Antibody side chains against a Haloquadratum ribonuclease H

The antibody Fv in this study covers a mostly helical surface of type 1 ribonuclease H from Haloquadratum, along with adjoining loops and part of a strand. All structures and binding effects here are computed, not measured.

Target: MSTDNNRLILTADGAASNNQSQTDRKAGIGYVISSAGTKITEQSQFLGQGELYTNNFAEYRAVIQGLEWIRQDYDLSSVSVDIHTDSQLLINQVRGEYSTNEPHLVEQRNTLQDLVSECDECQFKHVSESDENLVGRADTLASEATQQ

Starting Fv: VH: QVQLTESGPGLVAPSQSLSITCTVSGFSSTNFVVHWVRQPPGKGLEWLVVIQFYGNTYYNSALKSRLSISKDNSKSQVFLKMNSLQTDDTAMYYCARYWVMSYWGQGTTLTVSS VL: DIELTQSPATLSVTPGDSVSLSCRASQSVYSLLHWYQQKSHESPRLLIKYATTLASGIPSRFSGSGSGTDFTLSINSVETEDFGMYFCQQGYSEVGTFGGGTKLEIK

Predicted starting complex, target first:
């Protein structure tokens, strides 16, 4: 059968507020899922408030929750997913090029690696807002989520 | 459906080398995290080694001088090699998939005896 | 490598009892602690991941708690199928250490 219908792009971004206190920091995520140039869905979600809700944590959560959304409606073993993120740290940690020393990031990296391994094919691409309109949209969704 | 199958020589003499294969089936992906874990008769589980899906490897520090792990993505296979076998290397050898080992093979028995 | 100490080594109970199994780490593993069950002549089975999250298909009578260095696996109303070995395993370091195990056996 045609495999062209099972190629998805997940564009994901996390955001955290720069409050005076780490205990007041708020994190949110945004992601857009598209196929063949057509948007399938976009999501915006507040993650939480506190010391653990850093920008790096939010970056991981955005990708993970995007993949989990796809898994609800798709068989991951039958789809190809291109993951677009502006987090070079996430990409390097997932690939094993950087150590992951923060415990809650270790959990997220391991979770993400396991999800990626369920996909028929899954690739990470570093993108900047100037390179991709959907990156700008994911950023807006994430930033707006922090403003609950 | 993901399946893991271990295969190995069964019986090996002391001082020889071991090669055990884990075949990962049910997925078309070649990117997988695989652990090797062994269990001597009547004893607990001993973690040996992991290979990450990008090829990074981490070893049990007590055994690392005798262990190596590699994979062949085209065959969806992971290989455990162990040198200088002793009788106390007799165990059931399992491969398991994912960082959190949610899928396990049935295991293959290795007996090290003269 | 991080050492995990499980206690007790053996726990003898009657079906219907509720029990708790302990796992103590030599250093903080935060919440990166997993529990496995192994019945006689079977491969291990994942029960609890990340200290508290029930694995797919595991009955709700199983639960996990703890963080840092002290972790507990609890079984509410033990059933005859629950007898066997229980192992904790840490996933904080890339070297994935197992505890020595607790045998749950019928009294």
């Amino acid at each position: 059968m045609s495999t062209d219908n099972n190629r998805l792009i997940l564009t994901a971004d996390g955001a955290a507020s720069n409050n005076q206190s780490q205990t007041d920091r708020k994190a949110g995520i945004g992601y857009v899922i598209s196929s063949a140039g057509t948007k399938i869905t976009e999501q915006s979600q507040f993650l939480g408030q506190g010391e653990l809700y850093t920008n790096n944590f939010a970056e991981y959560r955005a990708v993970i929750q995007g993949l989990e959304w796809i898994r609800q409606d798709y068989d991951l073993s039958s789809v190809s997913v291109d993951i677009h993120t502006d987090s070079q740290l996430l990409i390097n940690q997932v690939r094993g090029e950087y150590s992951t020393n923060e415990p809650h990031l270790v959990e997220q990296r391991n979770t993400l690696q396991d999800l990626v391994s369920e996909c028929d094919e899954c690739q990470f691409k570093h993108v900047s807002e100037s390179d991709e309109n959907l990156v700008g949209r994911a950023d807006t969704l994430a930033s707006e989520a922090t403003q609950q | 459906q993901v399946q893991l199958t271990e295969s190995g020589p069964g019986l090996v003499a002391p001082s020889q080398s071991l090669s055990i294969t884990c075949t990962v089936s049910g997925f078309s992906s070649t990117n997988f995290v695989v652990h090797w874990v062994r269990q001597p008769p009547g004893k607990g589980l001993e973690w040996l080694v992991v290979i990450q899906f990008y090829g990074n490897t981490y070893y049990n520090s007590a055994l690392k001088s005798r262990l190596s792990i590699s994979k062949d993505n085209s065959k969806s296979q992971v290989f455990l090699k162990m040198n200088s076998l002793q009788t106390d290397d007799t165990a059931m050898y399992y491969c398991a998939r994912y960082w959190v080992m949610s899928y396990w093979g049935q295991g293959t028995t290795l007996t090290v005896s003269s | 490598d991080i050492e995990l100490t499980q206690s007790p080594a053996t726990l003898s109970v009657t079906p219907g009892d509720s029990v708790s199994l302990s796992c103590r780490a030599s250093q903080s593993v935060y919440s990166l602690l997993h529990w496995y069950q192994q019945k006689s002549h079977e491969s291990p089975r994942l029960l609890i991941k990340y200290a508290t999250t029930l694995a797919s298909g595991i009955p709700s009578r199983f639960s996990g708690s703890g963080s840092g260095t002290d972790f507990t696996l609890s079984i509410n109303s033990v059933e005859t199928e629950d007898f066997g070995m229980y192992f904790c395993q840490q996933g904080y370091s890339e070297v994935g250490t197992f505890g020595g195990g607790t045998k749950l056996e019928i009294k």

Numbering runs sequentially along each chain. Antibody residues are marked heavy-chain or light-chain, and the baseline is the best design so far.

On the matter of heavy-chain N56→A, binding is predicted to improve. The CDR-H2 asparagine hydrogen-bonds to the backbone of target G96, which alanine hardly reaches. Heavy-chain Y54 loses contact with target V94, but new hydrogen bonds join heavy-chain S29 to the target D120 backbone and heavy-chain Q52 to target Q113. A smaller side chain may let the loops settle better. This becomes the baseline.

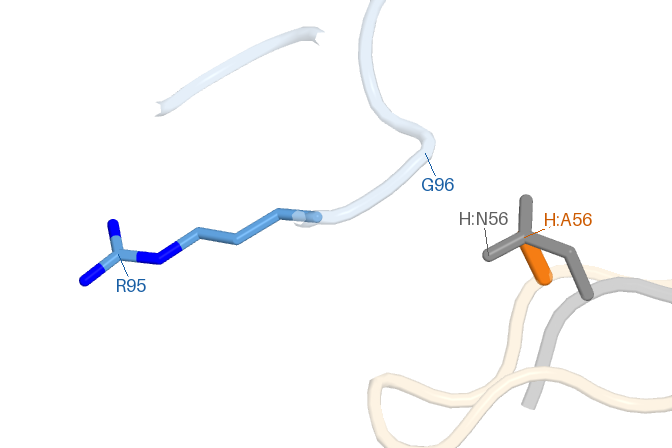
Heavy-chain N56→A beside target R95 and G96, with the old side chain gray, the new one orange and target residues blue. Each close-up shows one of several predicted models, with close polar atoms joined by dashes; the description keeps to bonds found in a majority of the models.

Heavy-chain S29→H, compared with the baseline, is predicted to preserve affinity. In CDR-H1, serine bonds to the backbone of target C119 and D120, while histidine keeps only the C119 bond. Contacts elsewhere come and go, perhaps cancelling out. Serine stays.

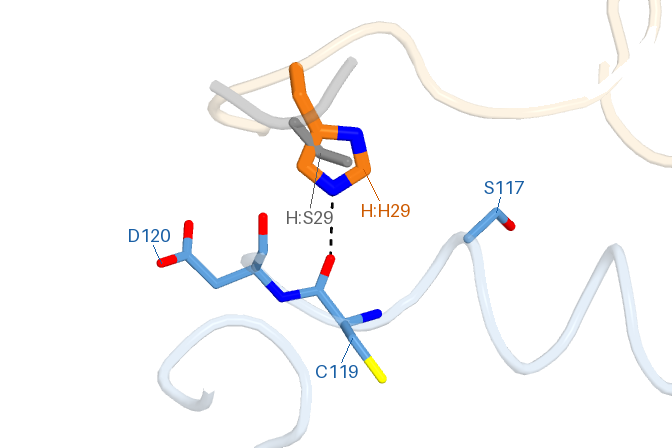
Heavy-chain S29→H near target S117, C119 and D120.

Here is the call for heavy-chain N31→E: predicted binding is sharply down. The CDR-H1 asparagine rests against target V116, whereas glutamate only grazes S117, and both hydrogen bonds gained with heavy-chain A56 disappear. A negative charge probably sits badly between the valine and the target's acidic E118, D120 and E121. The swap is dropped.

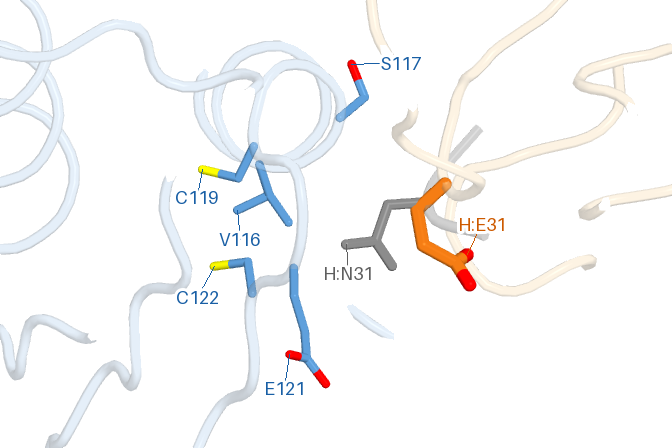
Heavy-chain N31→E with target V116, S117, C119, E121 and C122.

With light-chain L32→K, binding is predicted to suffer badly. The CDR-L1 leucine lies against target V106 and E107. The lysine design yields no reliable pose, so its contacts are unknown, though a charge may be costly beside the valine even with a glutamate nearby. Leucine stays.

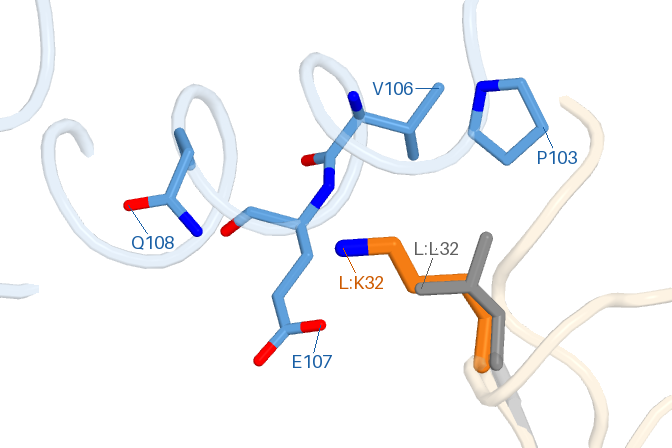
Light-chain L32→K laid onto the earlier design's pose, beside target P103, V106, E107 and Q108.

Heavy-chain A56→S is expected to leave affinity about where it is. Serine touches target G96 and bonds to the R95 backbone, adding contacts that alanine lacks. With asparagine faring worse than alanine, small size seems to matter more here than a hydrogen bond. Alanine stays.

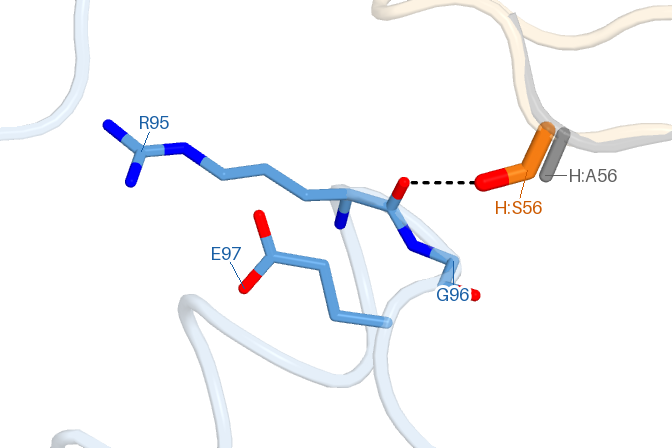
Heavy-chain A56→S next to target R95, G96 and E97.

The call for heavy-chain Q52→W + Y54→F is that predicted binding goes up. In CDR-H2, tryptophan trades glutamine's hydrogen bond to target Q113 for broad contact with V94, R95, G96, R109 and Q113. Phenylalanine keeps tyrosine's contact with target R95 and adds V94 and F124, while heavy-chain F27 loses several contacts. Burying nonpolar surface plausibly explains the gain, but neither swap is tested alone. Both enter the baseline.

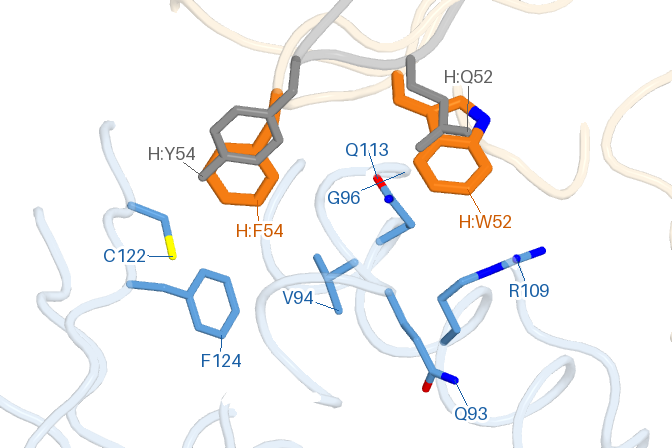
Heavy-chain Q52→W + Y54→F among target Q93, V94, G96, R109, Q113, C122 and F124.

For heavy-chain W99→S, modelled binding improves. Like tryptophan, serine at this CDR-H3 position contacts target N110 and bonds to D114 through its own backbone, and it adds a second hydrogen bond to D114. Heavy-chain V33 and F53 gain contact with target Q113, although other CDR-H3 contacts are lost. A small hydroxyl appears to suit this polar stretch of helix better than a bulky ring. The swap is carried forward.

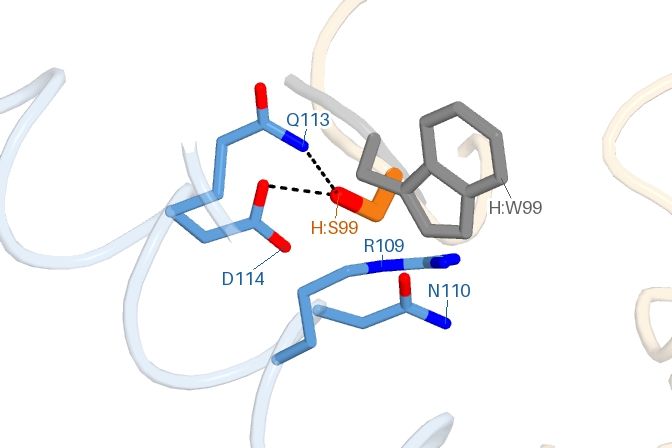
Heavy-chain W99→S facing target R109, N110, Q113 and D114.

Light-chain Y30→L is predicted to reduce affinity greatly. Both side chains meet target P103 from CDR-L1, but light-chain Y92 loses its bond to the target N101 backbone, and heavy-chain F53 its packing against target Q113. Aromatic rings often stack well on proline, which may be what leucine cannot reproduce, though the contacts alone hardly explain so large a drop. Tyrosine stays.

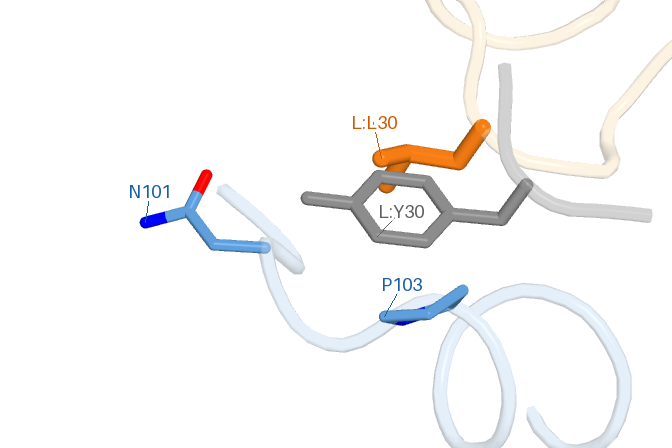
Light-chain Y30→L beside target N101 and P103.

The call for light-chain L32→I is that predicted binding is flat. Isoleucine touches target P103 and V106, just as leucine does in the baseline, and light-chain Y92 picks up contacts nearby. Set beside the lysine result, this suggests that nonpolar character counts for more than exact branching. The baseline is unchanged.

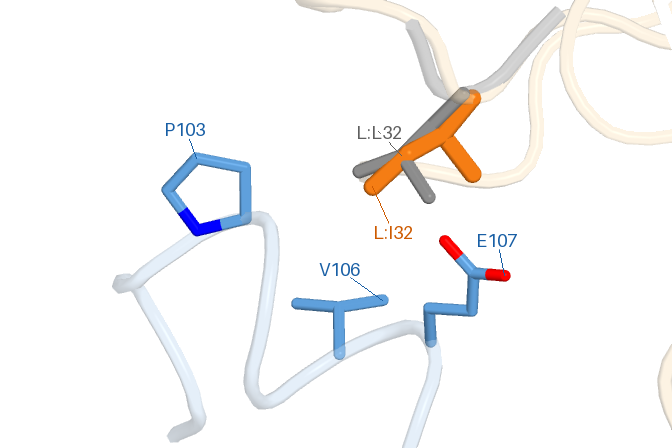
Light-chain L32→I against target P103, V106 and E107.

On heavy-chain F53→Q + R97→Y, the prediction is that binding is essentially unaffected. In CDR-H2, glutamine stays in touch with target Q113 and bonds to its backbone, but gives up phenylalanine's contacts with V116 and S117. In CDR-H3, tyrosine loses arginine's bond to the target S117 backbone. New bonds from heavy-chain S29 to target S117 and heavy-chain Y98 to target E118 may compensate, and the two swaps could mask each other. Neither is kept.

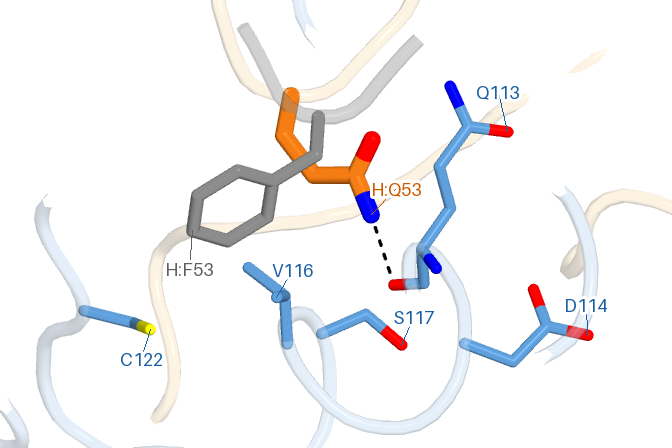
Heavy-chain F53→Q near target Q113, D114, V116, S117 and C122.

Heavy-chain F53→P, compared with the baseline, is predicted to enhance affinity. Proline still rests on target Q113 and V116, though the backbone hydrogen bond to Q113 and the S117 contact go. Heavy-chain F54 now reaches target V116, and heavy-chain S99 bonds to the target N110 backbone. The compact, rigid ring may hold CDR-H2 in a shape that seats its neighbors better. Proline joins the baseline.

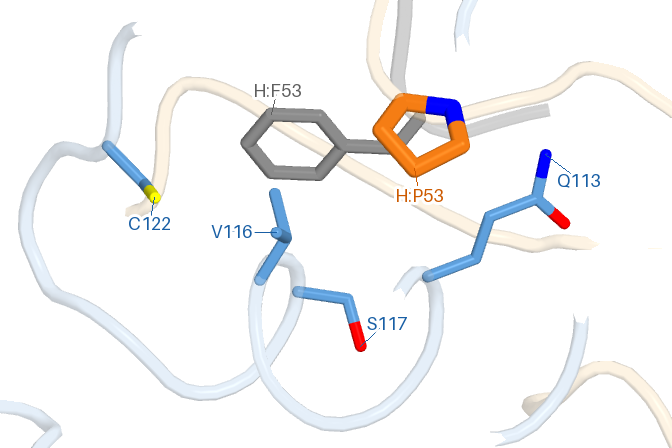
Heavy-chain F53→P with target Q113, V116, S117 and C122.

Here is the call for heavy-chain Y98→K: computed binding holds level. The CDR-H3 tyrosine lies against target D114 and E118. Lysine keeps the first contact and forms a salt bridge with E118, but heavy-chain R97 loses its bond to target S117, possibly offsetting any benefit. Tyrosine stays.

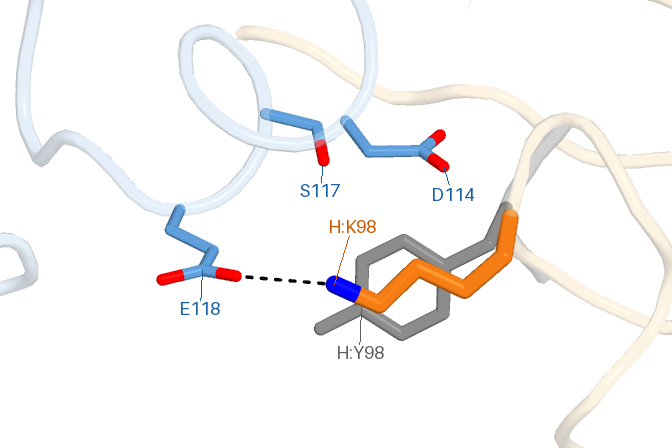
Heavy-chain Y98→K beside target D114, S117 and E118.

With heavy-chain S28→T, predicted binding hardly moves. The CDR-H1 serine hydrogen-bonds to target D120, while threonine only brushes it, so that bond seems to contribute little. The swap is not kept.

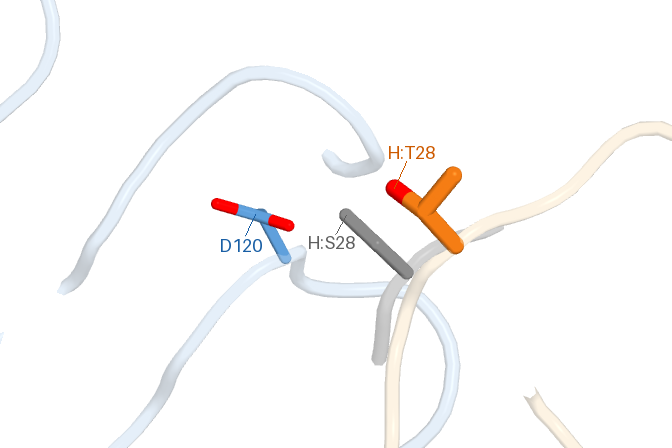
Heavy-chain S28→T next to target D120.

Heavy-chain Y98→F is expected to preserve affinity. Without the hydroxyl, the ring keeps target D114 but loses E118, and heavy-chain S29 gains contact with target D120. As with lysine, the way this position meets E118 appears to matter little. The baseline stands.

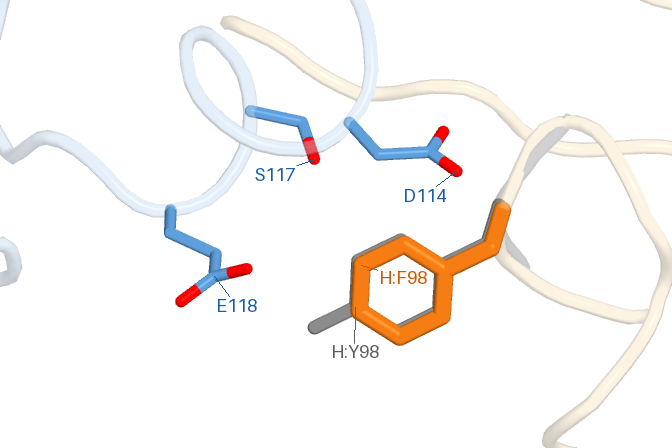
Heavy-chain Y98→F near target D114, S117 and E118.

The call for light-chain Y50→R is that modelled binding is about even. The CDR-L2 tyrosine touches target E107 and hydrogen-bonds to N110. Arginine keeps only the E107 contact and forms no salt bridge despite the opposite charges, while light-chain L32 shifts from target P103 toward E107. Tyrosine stays.

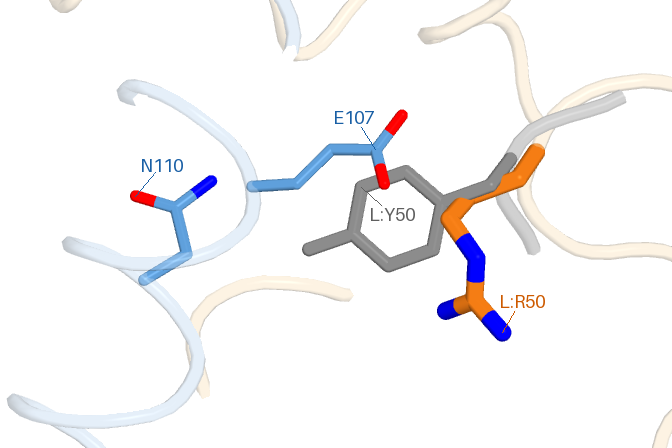
Light-chain Y50→R beside target E107 and N110.

The best design overall carries heavy-chain Q52→W + F53→P + Y54→F + N56→A + W99→S and the original light chain. It is predicted to bind far better than the starting Fv, with a confidently modelled interface.

Final Fv: VH: QVQLTESGPGLVAPSQSLSITCTVSGFSSTNFVVHWVRQPPGKGLEWLVVIWPFGATYYNSALKSRLSISKDNSKSQVFLKMNSLQTDDTAMYYCARYSVMSYWGQGTTLTVSS VL: DIELTQSPATLSVTPGDSVSLSCRASQSVYSLLHWYQQKSHESPRLLIKYATTLASGIPSRFSGSGSGTDFTLSINSVETEDFGMYFCQQGYSEVGTFGGGTKLEIK

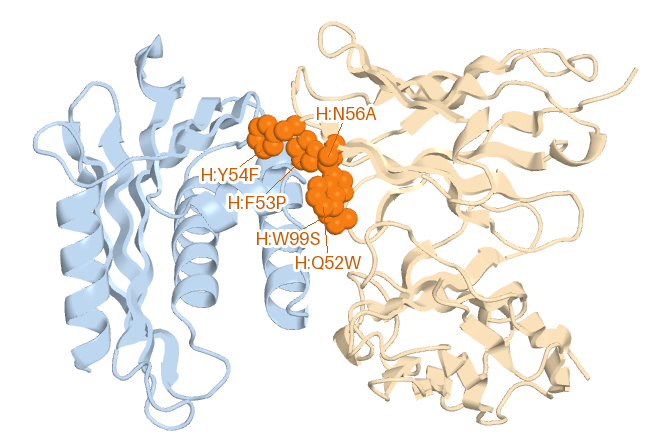
The whole final complex, with the target pale blue, the antibody pale orange and side chains that differ from the start as orange spheres.

Against this target, the predictions favor a nonpolar CDR-H2. Heavy-chain W52 and F54, supported as a pair, together cover target V94, R109, Q113, V116 and F124, with proline between them and a small residue at heavy-chain 56. They favor a small hydrogen-bonding side chain at heavy-chain 99 for target N110 and D114, and neutral asparagine at heavy-chain 31 beside target V116. Around target P103 and V106, they favor tyrosine at light-chain 30 and leucine or isoleucine at light-chain 32.

Heavy-chain 28, 29 and 98 and light-chain 50 tolerate the swaps tried, and positive charges beside target E107 or E118 bring no predicted gain. The changes to avoid, on these predictions, are glutamate at heavy-chain 31, lysine at light-chain 32 and leucine in place of the ring at light-chain 30.